# Mutations at the interface of a SecA2 minibinder

Target, from the *Staphylococcus aureus* protein export ATPase SecA2: MLSSIFIKNLSFQFNKDVACVNFKDKQAVVTFLLEQFEKQVALNRKNMQSAYYYNIFVQKVFLKAIDSCWLEQVDYLQQLKASVNQRQNGQRNAIFEYHRVALDSFEVMTRNIKKRMVKNICQSMITFDKEGMPVIHFP

Starting binder, 91 residues: AFLVEVLDDDDLPEIYDIAKRRLKRRAKRLLRSFRDGDDDDEDEFAEVVEEMYKQFMKQLDNFNLGDNVDDDLIQIFKEFADDFVDDIVED

The site was largely helical. Binder helix 1 lay along target Ile56, Leu63 and Trp70, helix 2 covered target Tyr98 and Phe106, and helix 3 met target Phe37 and Phe62. The binder's N-terminal loop ran beside the target strand containing Ile136.

All structures and binding effects were computed, not measured, and may be mistaken. Each trial mutated the best binder so far, called the reference.

## The helical face and chain ends

Trial 1 changed glutamate 5 to asparagine, phenylalanine 45 to tyrosine and alanine 81 to methionine. Once these were in the sequence, predicted affinity was higher, and the design became the reference. Tyr45 kept the packing against target Ile95 and Tyr98 and added a hydrogen bond to target Asn85. Met81 settled against target Val30 and Leu33, which alanine had only grazed. Together these gains probably outweighed position 5's lost bonds to target Lys60 and Ile136.

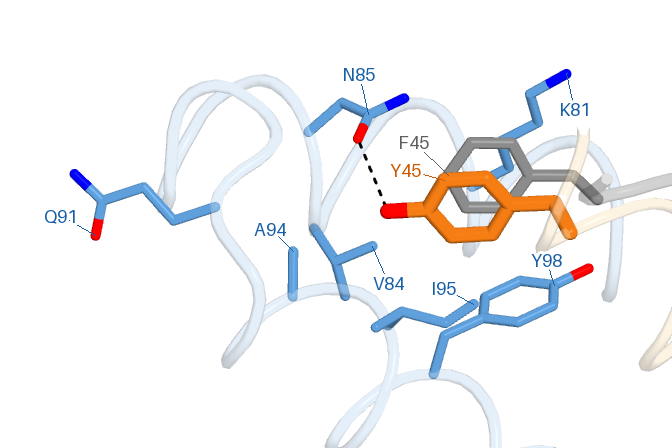
Phenylalanine 45 (gray) to tyrosine (orange), with target residues including Asn85, Ile95 and Tyr98 in blue. The close-ups each come from a single predicted structure, whose polar contacts are dashed; a bond that most other predictions lack is treated as absent in the text.

For trial 2, serine 33 to glutamine and aspartate 40 to glutamine, the predicted change in binding was negligible, and the reference stood. Ser33 had only brushed target Gln78, and neither Asp40 nor the new glutamines made lasting contact.

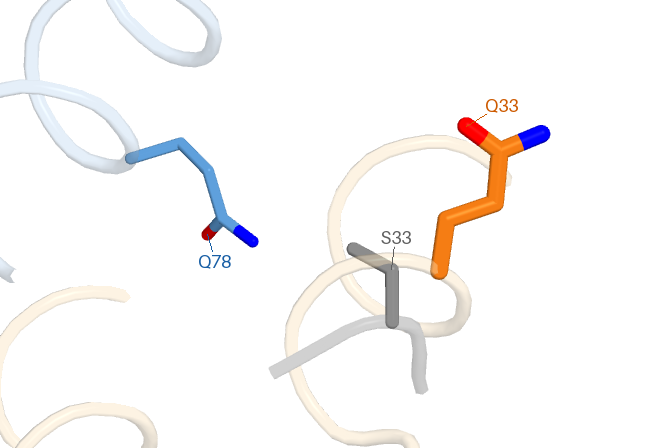
Serine 33 to glutamine, beside target Gln78.

With leucine 7 to valine, leucine 23 to serine, valine 69 to proline and isoleucine 88 to valine in trial 3, predicted affinity rose, and all were kept. Where Leu7 had made little contact, Val7 lay against target Tyr53 and Ile56 and paired its backbone with target Pro134. Ser23 traded packing on target Ile66 and Asp67 for a backbone hydrogen bond to target Trp70. Pro69 added target Asn55, while Val88 preserved the existing contacts.

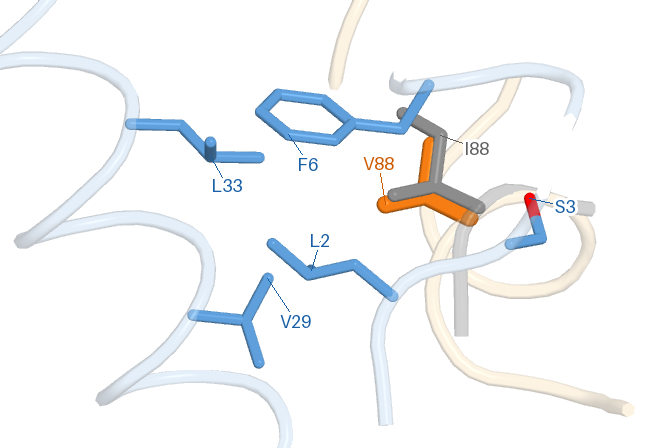
Isoleucine 88 to valine, near target Ser3 and Phe6.

Trial 4, valine 6 to tyrosine, aspartate 40 to glutamate and aspartate 87 to glutamate, yielded a binder predicted to grip about as firmly as the reference, which was retained. Tyr6 added packing on target Val135, Glu87 lost a backbone hydrogen bond to target Ser3, and position 40 stayed peripheral.

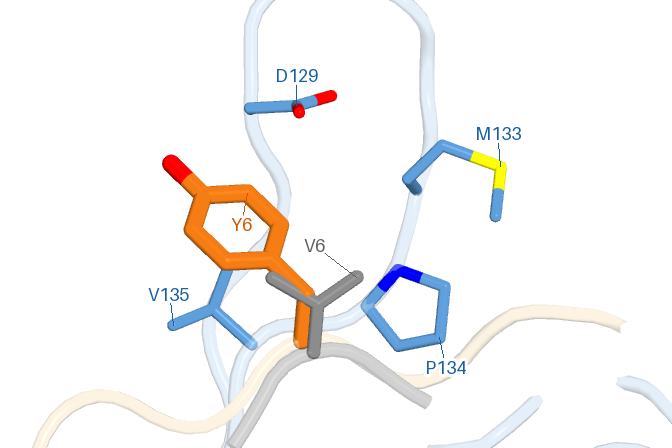
Valine 6 to tyrosine, near target Met133 and Val135.

## Nonpolar patches and their polar borders

Trial 5 changed valine 4 to aspartate, aspartate 9 to valine, arginine 35 to glutamate and phenylalanine 56 to alanine. The design ended up a weaker predicted binder and was dropped. Phe56 had sat among target Ile66, Trp70, Phe106 and Met109, where alanine probably left a cavity. Asp4 also lost backbone pairing with target Ile136, while Val9 gained target Tyr52 and position 35 remained uninvolved.

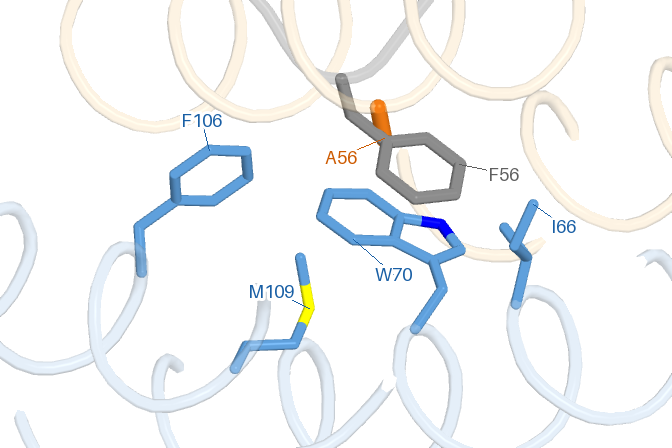
Phenylalanine 56 to alanine, among target Ile66, Trp70, Phe106 and Met109.

Once trial 6 introduced arginine 22 to leucine, serine 23 to isoleucine, phenylalanine 84 to histidine and valine 88 to isoleucine, expected affinity was essentially unchanged, and the reference stood. Leu22 rested on target Asp67, Ile23 on target Ile66 and Trp70, and position 84 shifted from target Lys115 to Ile5. Losses, including position 88's packing on target Phe6, may have offset the gains.

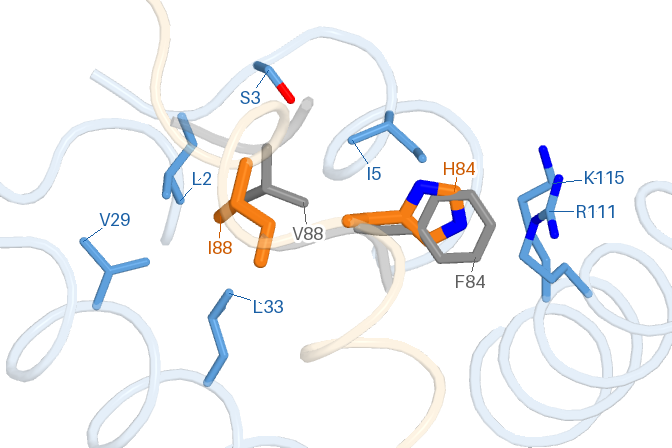
Valine 88 to isoleucine and phenylalanine 84 to histidine, near target Ser3, Ile5 and Lys115.

For trial 7, isoleucine 74 to alanine, aspartate 83 to serine and aspartate 91 to arginine, the computed effect was a decrease in binding, so none was kept. Alanine gave up the packing on target Leu34, Phe37 and Glu38, and serine the salt bridge to target Lys114. Either loss could have mattered, whereas Asp91 had scarcely reached the target.

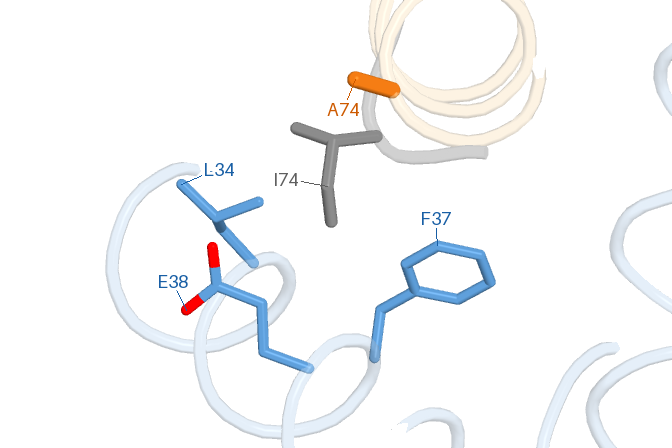
Isoleucine 74 to alanine, facing target Leu34, Phe37 and Glu38.

With aspartate 8 to tyrosine, aspartate 70 to tryptophan and phenylalanine 84 to tryptophan in trial 8, modelled affinity fell, and the reference remained. Each new ring found packing partners, but position 70 lost its salt bridge to target Arg45 and hydrogen bond to target Tyr54. Binder Asp83 also lost its bridge to target Lys114. Added bulk apparently could not replace these polar pairings.

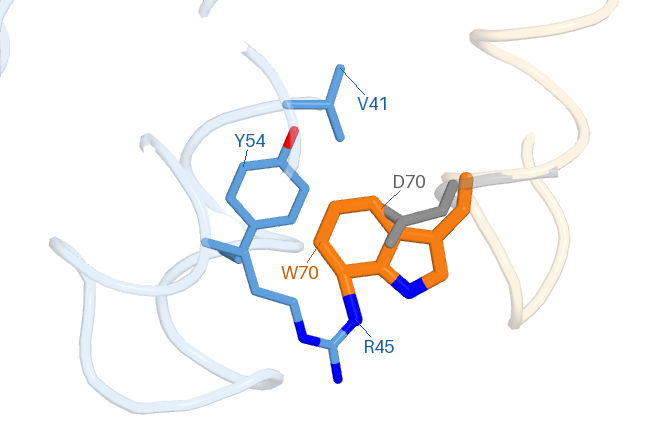
Aspartate 70 to tryptophan, beside target Val41, Arg45 and Tyr54.

Trial 9, valine 6 to glutamate, tyrosine 45 to arginine, aspartate 70 to proline and glutamate 90 to isoleucine, yielded a binder predicted to grip far less firmly, which was discarded. Pro70 lacked aspartate's bonds to target Arg45 and Tyr54. The binder's new arginine still bonded to target Asn85 but left target Lys81, possibly through charge repulsion. Glu6 lost a backbone hydrogen bond to target Lys60, while Ile90 reached target Lys26.

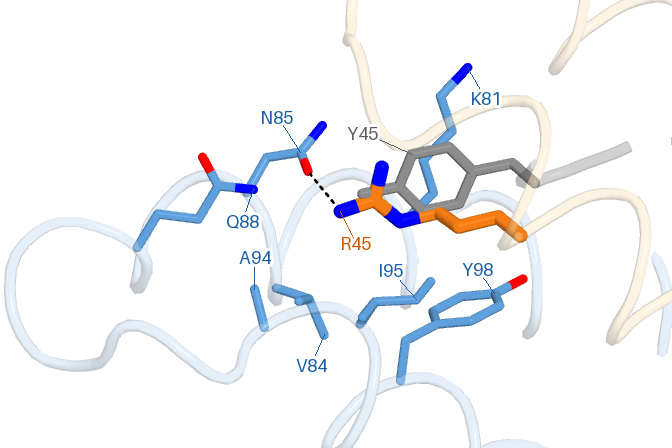
Tyrosine 45 to arginine, among target Lys81, Asn85 and Tyr98.

## The N-terminal loop and helix 2

Trial 10 changed phenylalanine 2 to tyrosine, valine 4 to alanine, glutamate 44 to tyrosine and methionine 52 to histidine. Predicted binding ended up weaker, and the reference stood. Position 2 let go of target Lys64 and Phe138, and position 4 of target Val135 and Ile136. His52 lost target Leu77 and Ala102, perhaps because a ring fitted less readily than a flexible chain. Tyr44 simply kept the contact with target Ile95.

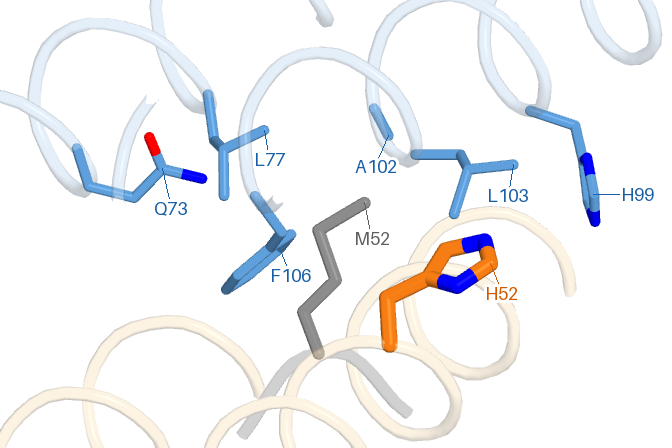
Methionine 52 to histidine, near target Leu77, Ala102 and Phe106.

Once trial 11 introduced valine 4 to aspartate and asparagine 62 to arginine, predicted affinity was higher, giving a new reference. Asp4 exchanged the strand contacts for a backbone hydrogen bond to target Lys60, while binder Asn5 bonded to target Ile136 and binder Asp9 to target Tyr53. Position 62 made no lasting contact before or after, so loop rearrangement was a plausible cause. Aspartate 4 had also appeared in trial 5, suggesting that its companions there drove that decline.

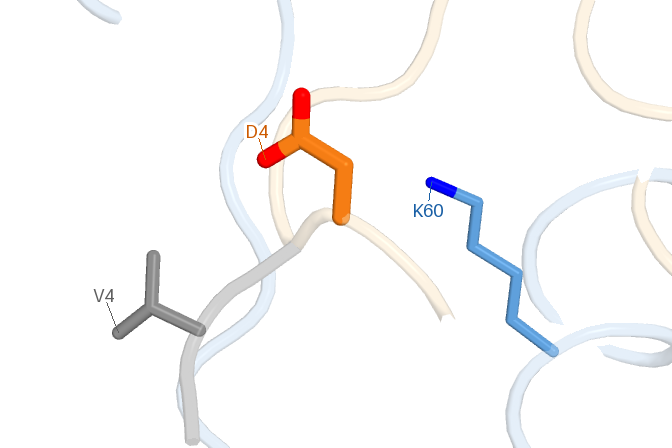
Valine 4 to aspartate near target Lys60, with the old binder overlaid on the new pose.

For trial 12, aspartate 4 to glutamine, tyrosine 45 to valine, leucine 73 to tryptophan and phenylalanine 84 to glutamine, the computed effect was a large decrease in binding, and none was kept. Trp73 bonded to target Tyr54 but lost target Val58 and Ile121, suggesting that it was too bulky for leucine's pocket. Val45 no longer reached target Lys81 or Asn85, and Gln84 lost target Arg111 and Lys115. Gln4 retained the backbone bond.

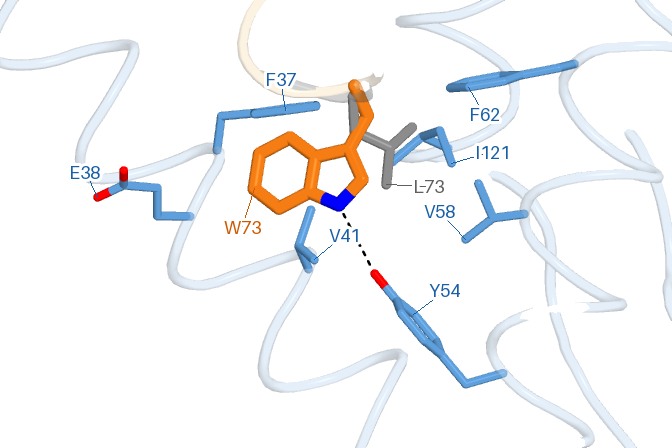
Leucine 73 to tryptophan, among target Phe37, Val58, Phe62 and Ile121.

With valine 6 to tyrosine, methionine 52 to glutamine and glutamine 59 to isoleucine in trial 13, predicted affinity rose, and this became the reference. Gln52 kept methionine's packing on target Phe106 and added hydrogen bonds to target Gln73 and the backbone of target Ala102, so a flexible amide seemed to suit this partly polar pocket. Ile59 added target Phe106, and Tyr6 target Val135. No mutation's contribution was isolated.

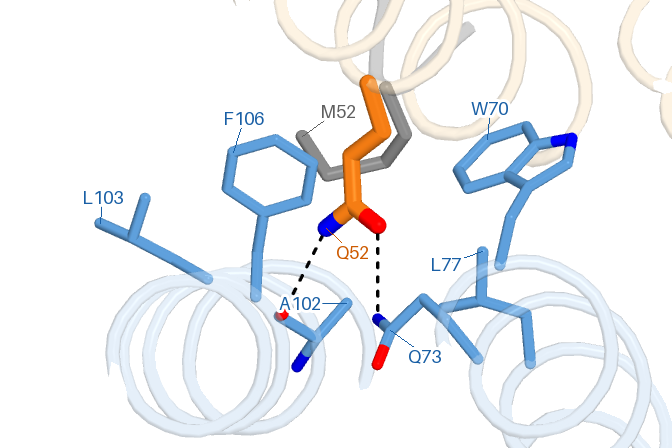
Methionine 52 to glutamine, near target Gln73, Ala102 and Phe106.

## The loops and neighbouring helices

Trial 14, tyrosine 6 to arginine, valine 7 to leucine, leucine 65 to tyrosine and glutamate 79 to arginine, yielded a binder expected to grip less firmly, which was set aside. Arg6 formed salt bridges with target Asp129 and Glu131, and Leu7 reached target Phe57 and Pro134. These gains apparently did not repay the loss of Leu65's packing on target Phe62 and Glu79's bridge to target Lys114.

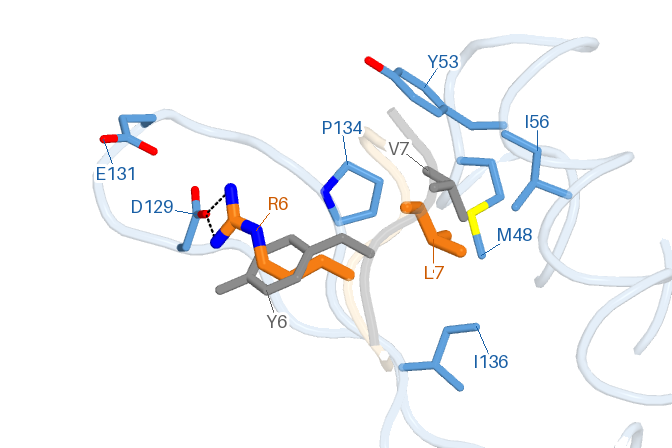
Valine 7 to leucine and tyrosine 6 to arginine, near target Ile56, Asp129, Glu131 and Pro134.

Trial 15 changed glutamate 44 to leucine, phenylalanine 56 to tryptophan, leucine 65 to aspartate and glycine 66 to leucine. The design ended up a weaker predicted binder and was dropped. Trp56 reached target Met109 and Ile113 but left target Phe106. Asp65, probably ill suited to a nonpolar surface, lost target Gln59 and Phe62, although Leu66 took over that packing. Position 44 still met target Ile95.

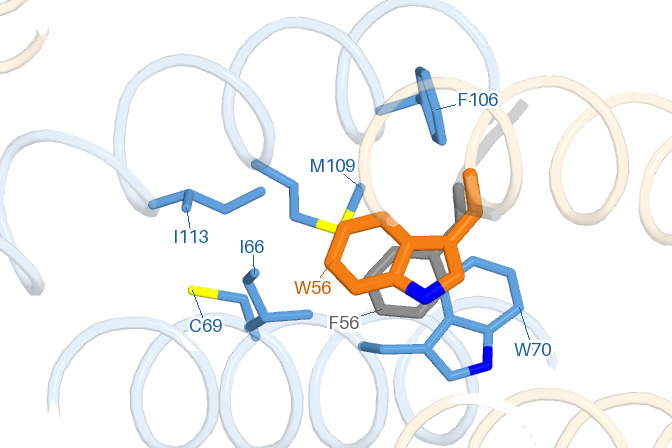
Phenylalanine 56 to tryptophan, among target Trp70, Phe106, Met109 and Ile113.

Once trial 16 introduced isoleucine 15 to leucine and valine 85 to tyrosine, modelled affinity was about the same, and the reference stood. Leu15 lost target Gln59 and Leu63. Tyr85 gained packing on target Lys26 and Val29, but binder Asp86 lost its salt bridge to that lysine, possibly cancelling the gain.

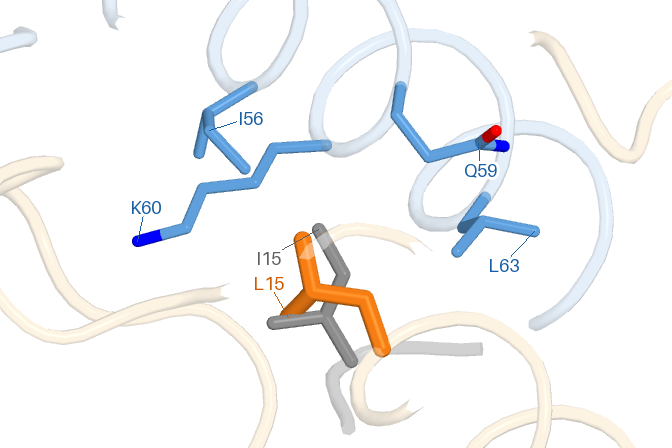
Isoleucine 15 to leucine, beside target Ile56, Gln59, Lys60 and Leu63.

For trial 17, isoleucine 74 to phenylalanine and valine 85 to tyrosine, the predicted change in binding was negligible, and neither was kept. Phe74 exchanged target Leu34 for Val41 while still covering target Phe37 and Glu38, suggesting tolerance for another large nonpolar residue. Tyr85 repeated its earlier trade.

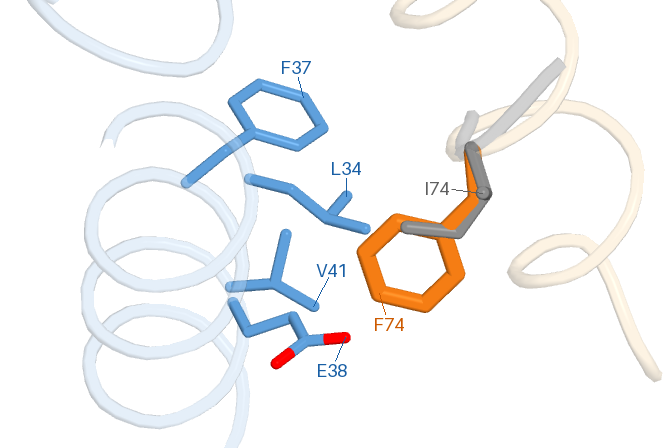
Isoleucine 74 to phenylalanine, facing target Leu34, Phe37, Glu38 and Val41.

## The whole interface

The best design came from trial 13 and was predicted to bind far better than the start: AFLDNYVDDDDLPEIYDIAKRRSKRRAKRLLRSFRDGDDDDEDEYAEVVEEQYKQFMKILDRFNLGDNPDDDLIQIFKEFMDDFVDDVVED

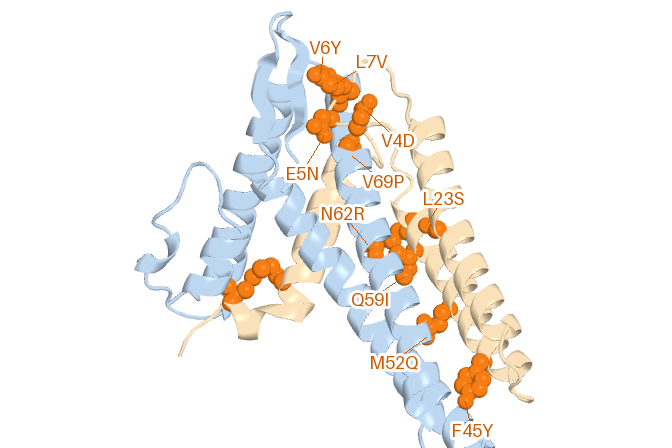
The final complex, with the target pale blue, the binder pale orange and side chains that differ from the start as orange spheres.

Because mutations came in groups, preferences at single positions remained inferences. The predictions favored a nonpolar core of well-fitted binder side chains: Phe56 against target Trp70 and Phe106, Leu65 and Leu73 against target Phe62, and isoleucine or phenylalanine at 74 against target Phe37. On helix 2 they favored Tyr45 and Gln52, which combined packing with hydrogen bonds. They also favored acidic residues opposite the target's basic ones, with binder Asp70 at target Arg45, binder Glu79 and Asp83 at target Lys114, and binder Asp4 at target Lys60.

The predictions disfavored designs that shrank binder positions 45, 56 or 74, placed tryptophan at 56, 70 or 73, replaced Leu65 with tyrosine or aspartate, or removed the acids on helix 3 at 70, 79 or 83.